Scientist: A tryptophan on a strand, near an acidic loop carrying a methionine, marks this site on a bacterial KTSC domain-containing protein.

The target is: MPSTVIRRFVYDEMEENLWVEFTTGRRYVYSGVPHEVADAFRGAFAKGVYFNTRIRDRFPYREIVHEHPQAETQS

The starting antibody Fv is: VH: EVQLVESGAEVKKPGSSVKVSCKASGGSFSESFISWVRQAPGQGLEWMGRILLAFGPARYAQKFQGRVTITADESTSTAYMELSSLRSEDTAVYYCARNGPGPLQRVFQYWGQGTTVTVSS VL: QSALTQPASVSGSLGQSVTISCTGTSSVNLKSNYVSWYQQHPGKAPNLMIYDSNRASGVSNRFSGSKSGNTASLTISGLQAEDEADYYCSSFGRGKRLVFGGGTKLTVL

Structure prediction before any mutation:
């Protein structure tokens, strides 16, 4: 529960990627997140609850570990 | 109010590199993307790539793959575009543009004033 | 060649209506993608006019966008002198990259 307190998130409409930063400073990218799921997440009153029930274990993800704010293109 | 301010005009020799900055101010949009778009004299608009300001991944147009590097510094709200191995056909005005929030990410809602880069011997 | 095809120029007289077309190519299918329109006056940055079927904030209702099949259209009614500019369509291309049409110069006679 405490580990799912979200500091900020960004949904990339073009790549269908959801970027999440937790209050712990840990960062993740969730792949293949449909637009309607991202909209519902953005509109959710309890974002942590929505994330844990609809996103966390429903989409492929990767932790972003201490890297430059830039990345070379990966297509 | 969102504003994008670009660095000043540059004159470069062929084979060198140029790095243009774009400082964003106003608004606190969590979904901030900065795109780079260039326009050669008398020519149309050409999308070069974009970066997600907060998280840092960049995506490039295939034409510029290998020659362009787009970076960001979130602490100063500044994006950078560096184009290497310059040629005369790289003479252009280089715009930064901020995509809108949510579904407006596919559109360029705010534009910098443009940076003229002249490549001549 | 541009991923989106636009006429190089169009013209119209004051008060008339004109339509600027934007057609998808093999690499860009407009039936399933957003189309946006930008106006650019000489020496200035482009301005967003239309996104999908919506006018951007502050844009006159003389400007409207539509799409039929693989062709998007920008219609400007009641032409005024200040409408003389270059117009670009934009969409979402292959590999999920943004692309522009080649641009259309509108001349107001």
């Amino acid at each position: 529960m405490p580990s799912t307190v979200i500091r900020r998130f960004v949904y990339d409409e073009m790549e269908e990627n959801l970027w999440v930063e937790f209050t712990t400073g840990r960062r993740y990218v969730y792949s293949g997140v449909p637009h309607e799921v991202a909209d519902a997440f953005r509109g959710a009153f309890a974002k942590g609850v929505y994330f844990n029930t609809r996103i966390r274990d429903r989409f492929p993800y990767r932790e972003i570990v201490h890297e430059h704010p830039q990345a070379e293109t990966q297509s | 109010e969102v504003q994008l301010v670009e660095s000043g005009a540059e004159v470069k020799k062929p084979g060198s590199s140029v790095k243009v900055s774009c400082k964003a101010s106003g608004g606190s949009f969590s979904e901030s993307f900065i795109s780079w778009v260039r326009q050669a004299p008398g020519q149309g608009l050409e999308w070069m790539g974009r970066i997600l300001l907060a998280f840092g991944p960049a995506r490039y147009a295939q034409k510029f793959q290998g020659r362009v590097t787009i970076t960001a510094d979130e602490s100063t709200s500044t994006a950078y575009m560096e184009l290497s191995s310059l040629r005369s056909e790289d003479t252009a005005v280089y715009y930064c543009a901020r995509n809108g929030p949510g579904p407006l990410q596919r559109v360029f809602q705010y534009w910098g004033q443009g940076t003229t880069v002249t490549v001549s011997s | 060649q541009s991923a989106l095809t636009q006429p190089a120029s169009v013209s119209g007289s004051l008060g008339q209506s004109v339509t600027i077309s934007c057609t998808g190519t093999s690499s860009v299918n407009l039936k399933s993608n957003y189309v946006s329109w930008y106006q650019q006056h000489p020496g200035k940055a482009p301005n967003l006019m239309i996104y999908d079927s919506n006018r951007a904030s502050g844009v006159s209702n003389r400007f409207s966008g539509s799409k039929s099949g693989n062709t998007a259209s920008l219609t400007i009614s009641g032409l005024q002198a200040e409408d003389e500019a270059d117009y670009y369509c934009s969409s979402f291309g292959r590999g999920k990259r943004l692309v522009f049409g080649g641009g259309t110069k509108l001349t107001v006679l």

Colleague: Each effect is judged from a predicted interface, so structures and outcomes alike are computed, not measured. Numbering is sequential along each chain. Binder residues carry VH or VL, and all others are the target's.

Scientist: What does VL Lys96 to Arg do?

Colleague: This CDR-L3 lysine only grazes the target's Met14. The variant ranks level with the start, which remains the reference, our best design so far. The pose shifts, and the arginine finds no lasting partner.

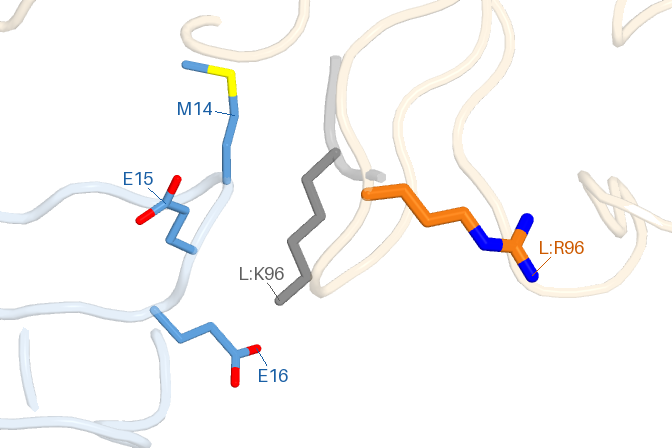
VL Lys96 to Arg near Met14, Glu15 and Glu16, with the old side chain gray, the new one orange and target residues blue. These views use one predicted model apiece and draw its polar contacts as dashes; the discussion ignores those that don't recur across predictions.

Scientist: And VH Pro103 to Val?

Colleague: The proline, in CDR-H3, brushes Glu13. Predicted binding is essentially unchanged. In a shifted pose, valine only skims Glu13 and His35, probably too lightly to matter.

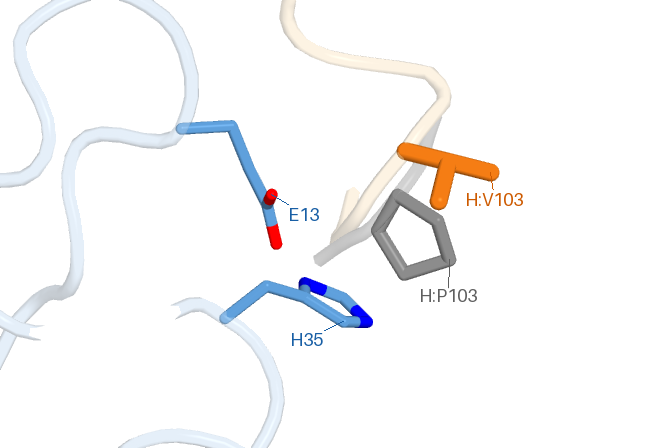
VH Pro103 to Val, with Glu13 and His35.

Scientist: What about VH Phe55 to Tyr with VL Phe92 to Leu?

Colleague: VH Phe55, in CDR-H2, lies across Val10, Trp19, Val20, Glu21 and Arg27, while VL Phe92, in CDR-L3, rests on Met14. The pair ranks alongside the reference. The pose moves, tyrosine meets Trp19, Arg27 and His66, and VH Pro57 leaves Trp19. Leucine keeps Met14. Both replacements may preserve enough of the original chemistry.

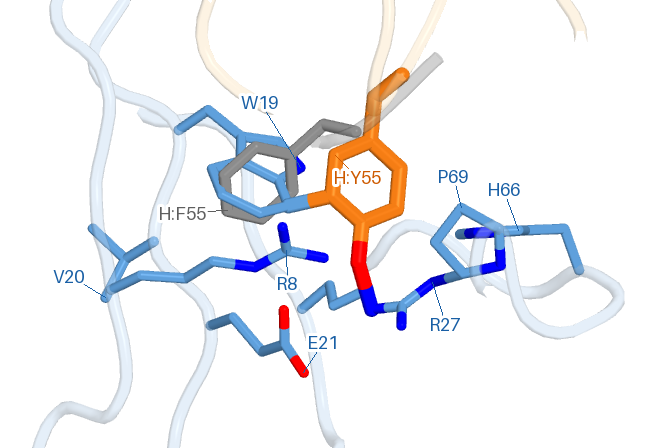
VH Phe55 to Tyr, with Trp19, Arg27 and His66.

Scientist: How does VH Phe55 to Leu fare with VH Arg59 to Leu?

Colleague: The ring covers the strands around Trp19, and the CDR-H2 arginine forms a salt bridge with Glu15. Together these edits are predicted to diminish binding. The pose is too uncertain to assign contacts. Losing the broad ring, the charge pair or both could be responsible.

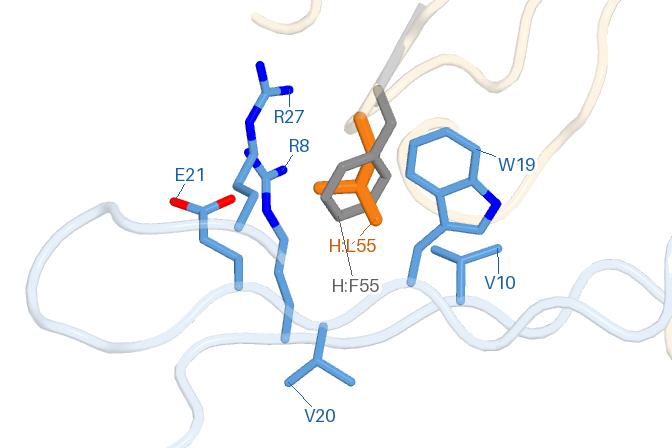
VH Phe55 to Leu, with Val10, Trp19 and Arg27.

Scientist: What happens with VH Ser30 to Ala?

Colleague: This CDR-H1 serine just reaches Phe9 and Val10. The ranking hardly moves. Alanine is similarly peripheral, near Arg8 and Val10, so the hydroxyl seems dispensable.

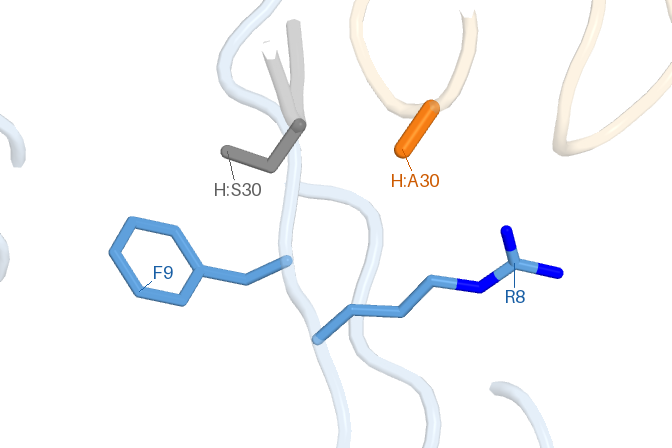
VH Ser30 to Ala beside Arg8 and Phe9.

Scientist: And VH Pro103 to Glu?

Colleague: The proline has only its faint contact with Glu13. This variant also holds level. Glutamate makes no stable contact, perhaps avoiding the acidic loop. VH Ser30 gains Arg8, and VH Trp47 and VH Arg59 gain Met14. That may offset VL Phe92 leaving Met14 and VH Gln105 losing its hydrogen bond to the Glu13 backbone.

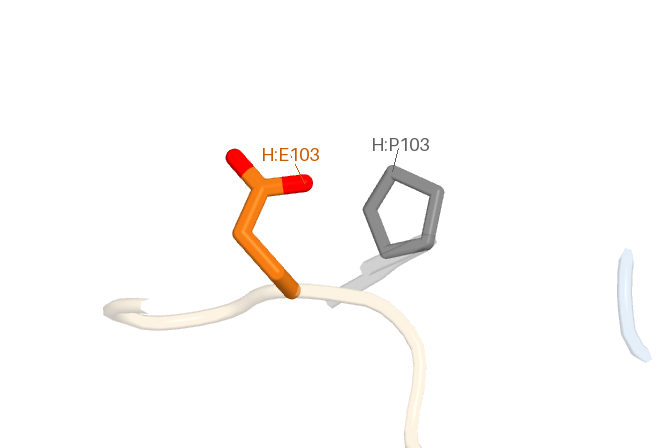
VH Pro103 to Glu, with the old binder laid onto the new pose and no target residue close enough to draw.

Scientist: What of VH Gly102 to Ala with VL Lys96 to Arg?

Colleague: The CDR-H3 glycine skims Glu13, as the lysine does Met14. No clear change in binding is predicted. Alanine stays marginal, but arginine now lies along Met14, Glu15 and Glu16, hydrogen-bonding to the Met14 backbone and pairing with the charge of Glu16. VH Phe55 adds Arg8. These contacts don't explain the flat result.

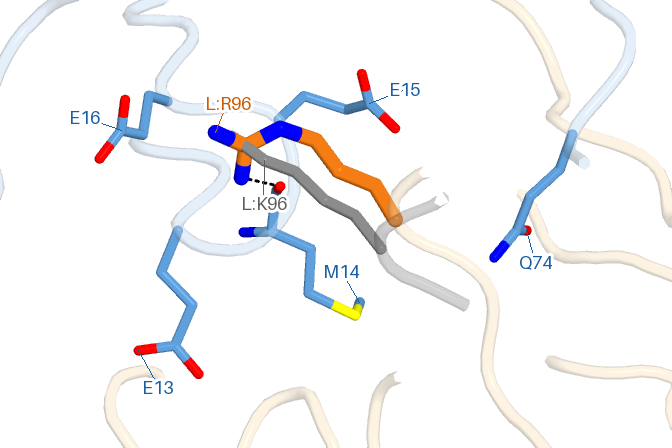
VL Lys96 to Arg, with Met14, Glu15 and Glu16.

Scientist: How about VL Lys96 to Tyr?

Colleague: Replacing that lysine at the edge of Met14 leaves the rank about the same. Tyrosine leans on Met14 and Glu15 in a shifted pose, and VH Phe55 reaches Phe9. The added packing may be too peripheral to count.

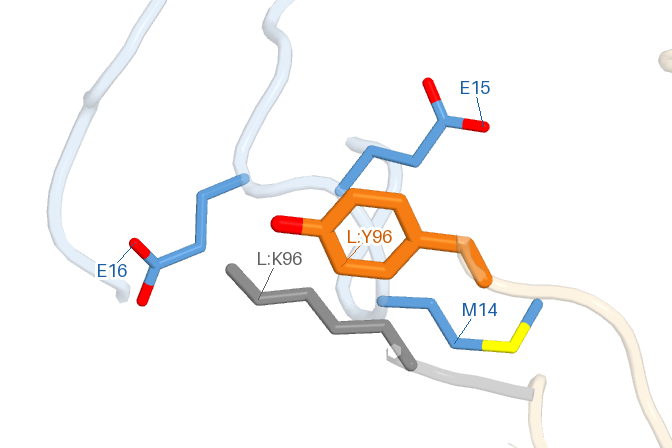
VL Lys96 to Tyr near Met14, Glu15 and Glu16.

Scientist: And VL Lys96 to Trp?

Colleague: Again the lysine starts with little hold on Met14, and the variant roughly ties with the reference. Tryptophan sits against Glu15, VH Phe55 gains Phe9, and VH Arg106 hydrogen-bonds to the Glu13 backbone. This position apparently accepts bulk without rewarding it.

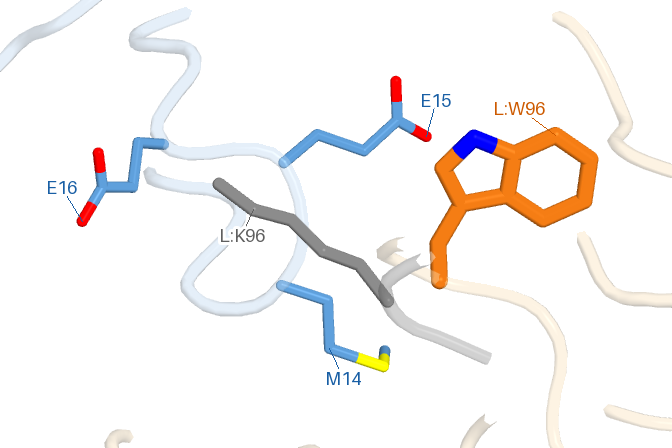
VL Lys96 to Trp beside Met14, Glu15 and Glu16.

Scientist: What comes of VH Phe33 to Arg with VH Gln105 to Tyr?

Colleague: The CDR-H1 phenylalanine contacts Asp12, and the CDR-H3 glutamine hydrogen-bonds to the backbone of Tyr11 and Glu13. Predicted binding stays comparable. The pose shifts, with arginine taking over the Tyr11 bond and forming a salt bridge to Glu13, while tyrosine hydrogen-bonds to Asp39 and Arg42. Some packing on Val10, Met14 and Trp19 goes, so gains and losses may cancel.

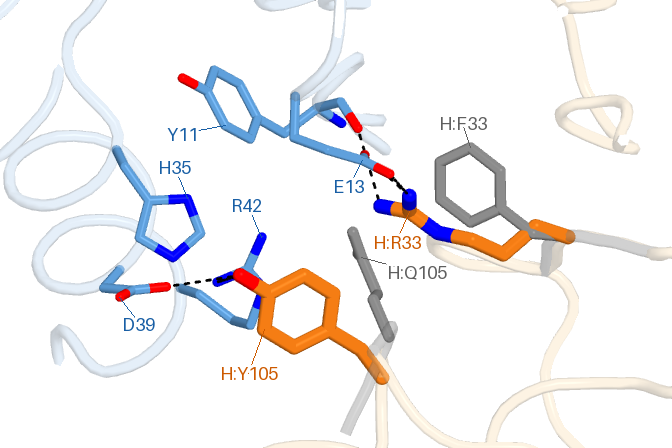
VH Gln105 to Tyr and VH Phe33 to Arg near Tyr11, Glu13, Asp39 and Arg42, with the old binder laid onto the new pose.

Scientist: And VL Leu98 to Ile?

Colleague: This CDR-L3 leucine presses against Met14. The edit makes little difference to the ranking. Isoleucine keeps that contact, as seems natural for a similar hydrophobic side chain. VL Lys96 picks up Glu15, and VH Phe55 loses Val20.

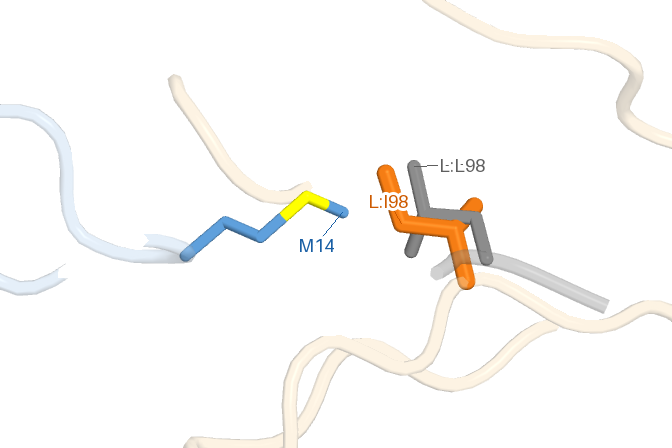
VL Leu98 to Ile beside Met14.

Scientist: What about VH Phe55 to Met with VH Ala58 to His?

Colleague: The ring spans the Trp19 patch, while the CDR-H2 alanine lightly meets Ala71, Glu72 and Thr73. The variant ranks lower, and no reliable pose emerges. Flexible methionine may replace a flat ring poorly, though the larger histidine could also be the cause.

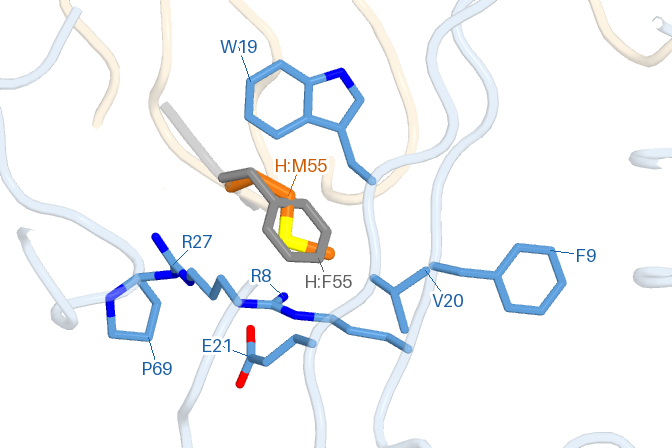
VH Phe55 to Met, with Trp19, Glu21 and Arg27.

Scientist: And VH Pro57 to Ala with VH Pro103 to Lys?

Colleague: The first proline, in CDR-H2, rests on Trp19, and the second brushes Glu13. This pair is predicted to boost binding greatly, and both edits carry forward into a new reference. Alanine retains Trp19, while lysine lies against Glu13 and forms a salt bridge. A complementary charge, which neither valine nor glutamate offers there, is a plausible reason. However, removing VH Pro57 may also relax its loop, and no variant separates the two edits.

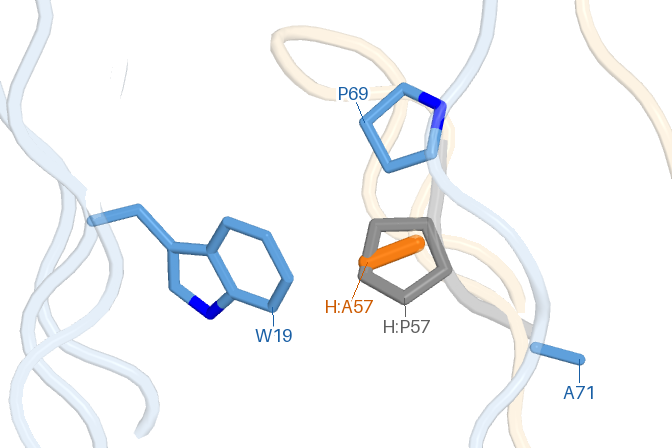
VH Pro57 to Ala, with Trp19, Pro69 and Ala71.

Scientist: How does VH Glu31 to Asn fare with VL Lys96 to Asn?

Colleague: In the new reference, the CDR-H1 glutamate contacts Val10 and the lysine contacts Glu15. The variant ranks about equal. Each asparagine keeps the existing partner, and VL Asn96 adds a hydrogen bond to Glu15, suggesting that neither original charge is essential.

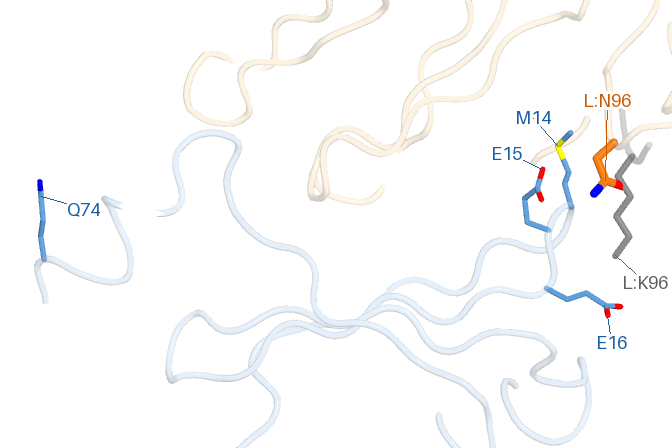
VL Lys96 to Asn near Met14, Glu15 and Glu16.

Scientist: What about VH Ser30 to Thr with VH Gly102 to Arg?

Colleague: The serine grazes Val10 and the glycine grazes Glu13. Predicted binding holds steady, so the reference stands. Threonine only skims Phe9 and Val10, and VL Leu98 loses Met14. The arginine ends up near the like-charged Arg42, so added positive charge probably needs the proper placement to help.

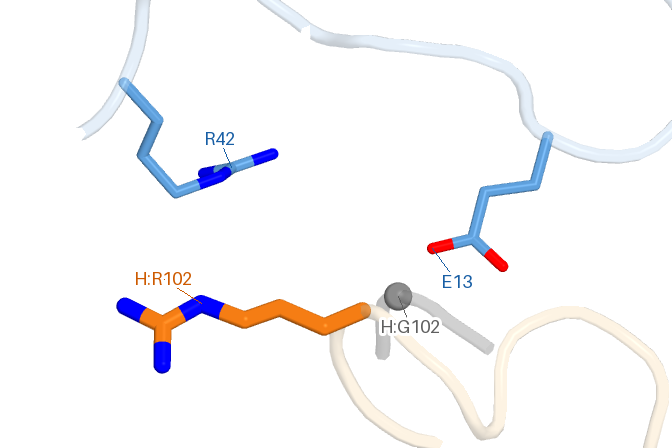
VH Gly102 to Arg, with Glu13 and Arg42.

Scientist: And VH Arg106 to Phe?

Colleague: This CDR-H3 arginine lies against Met14. The variant ranks higher and becomes the reference. Phenylalanine covers both Glu13 and Met14. A nonpolar ring likely suits the methionine and the glutamate's carbon stem better than a flexible, charged chain does.

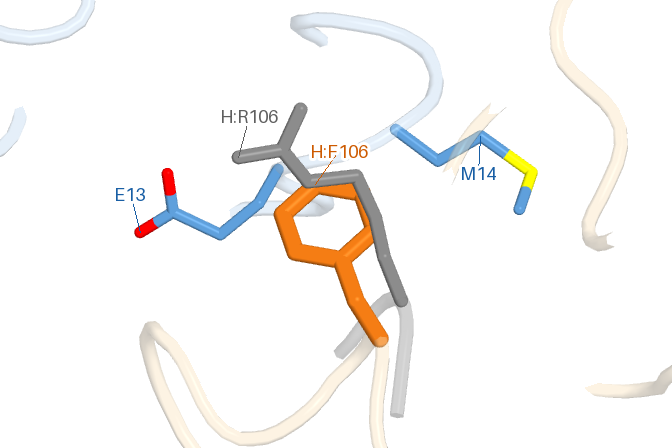
VH Arg106 to Phe beside Glu13 and Met14.

Scientist: Which design is best overall?

Colleague: The one carrying VH Pro57 to Ala, VH Pro103 to Lys and VH Arg106 to Phe. It ranks far higher than the start, with moderate confidence in its predicted interface.

Its sequence is: VH: EVQLVESGAEVKKPGSSVKVSCKASGGSFSESFISWVRQAPGQGLEWMGRILLAFGAARYAQKFQGRVTITADESTSTAYMELSSLRSEDTAVYYCARNGPGKLQFVFQYWGQGTTVTVSS VL: QSALTQPASVSGSLGQSVTISCTGTSSVNLKSNYVSWYQQHPGKAPNLMIYDSNRASGVSNRFSGSKSGNTASLTISGLQAEDEADYYCSSFGRGKRLVFGGGTKLTVL

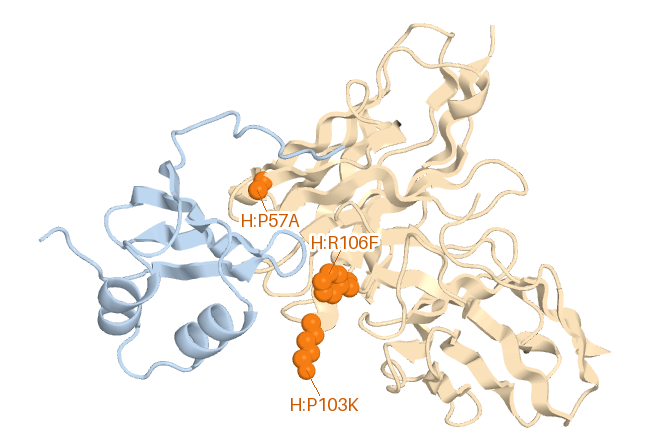
The whole final complex, with the target pale blue, the binder pale orange and side chains that differ from the start as orange spheres.

Scientist: So what does this target want from a binder?

Colleague: The predictions favor nonpolar cover on two patches. Around Trp19, that means an aromatic ring at VH position 55, flanked by VH Leu52 and VH Ala57. Around Met14, it means VH Phe106 with VH Trp47, VL Phe92 and VL Leu98.

They also favor positive charges that reach the acids: VH Arg50 at Asp12 and VH Arg59 at Glu15. VH Lys103 is favored together with VH Ala57, although its bridge to Glu13 is not evident in the final model. VH Gln105 supplies hydrogen bonds to the backbone of Tyr11 and Glu13.

Edits at VH positions 30 and 102 and VL position 96 offer little. The combinations to avoid trade VH Phe55 for a nonaromatic side chain while also removing VH Arg59 or enlarging VH Ala58.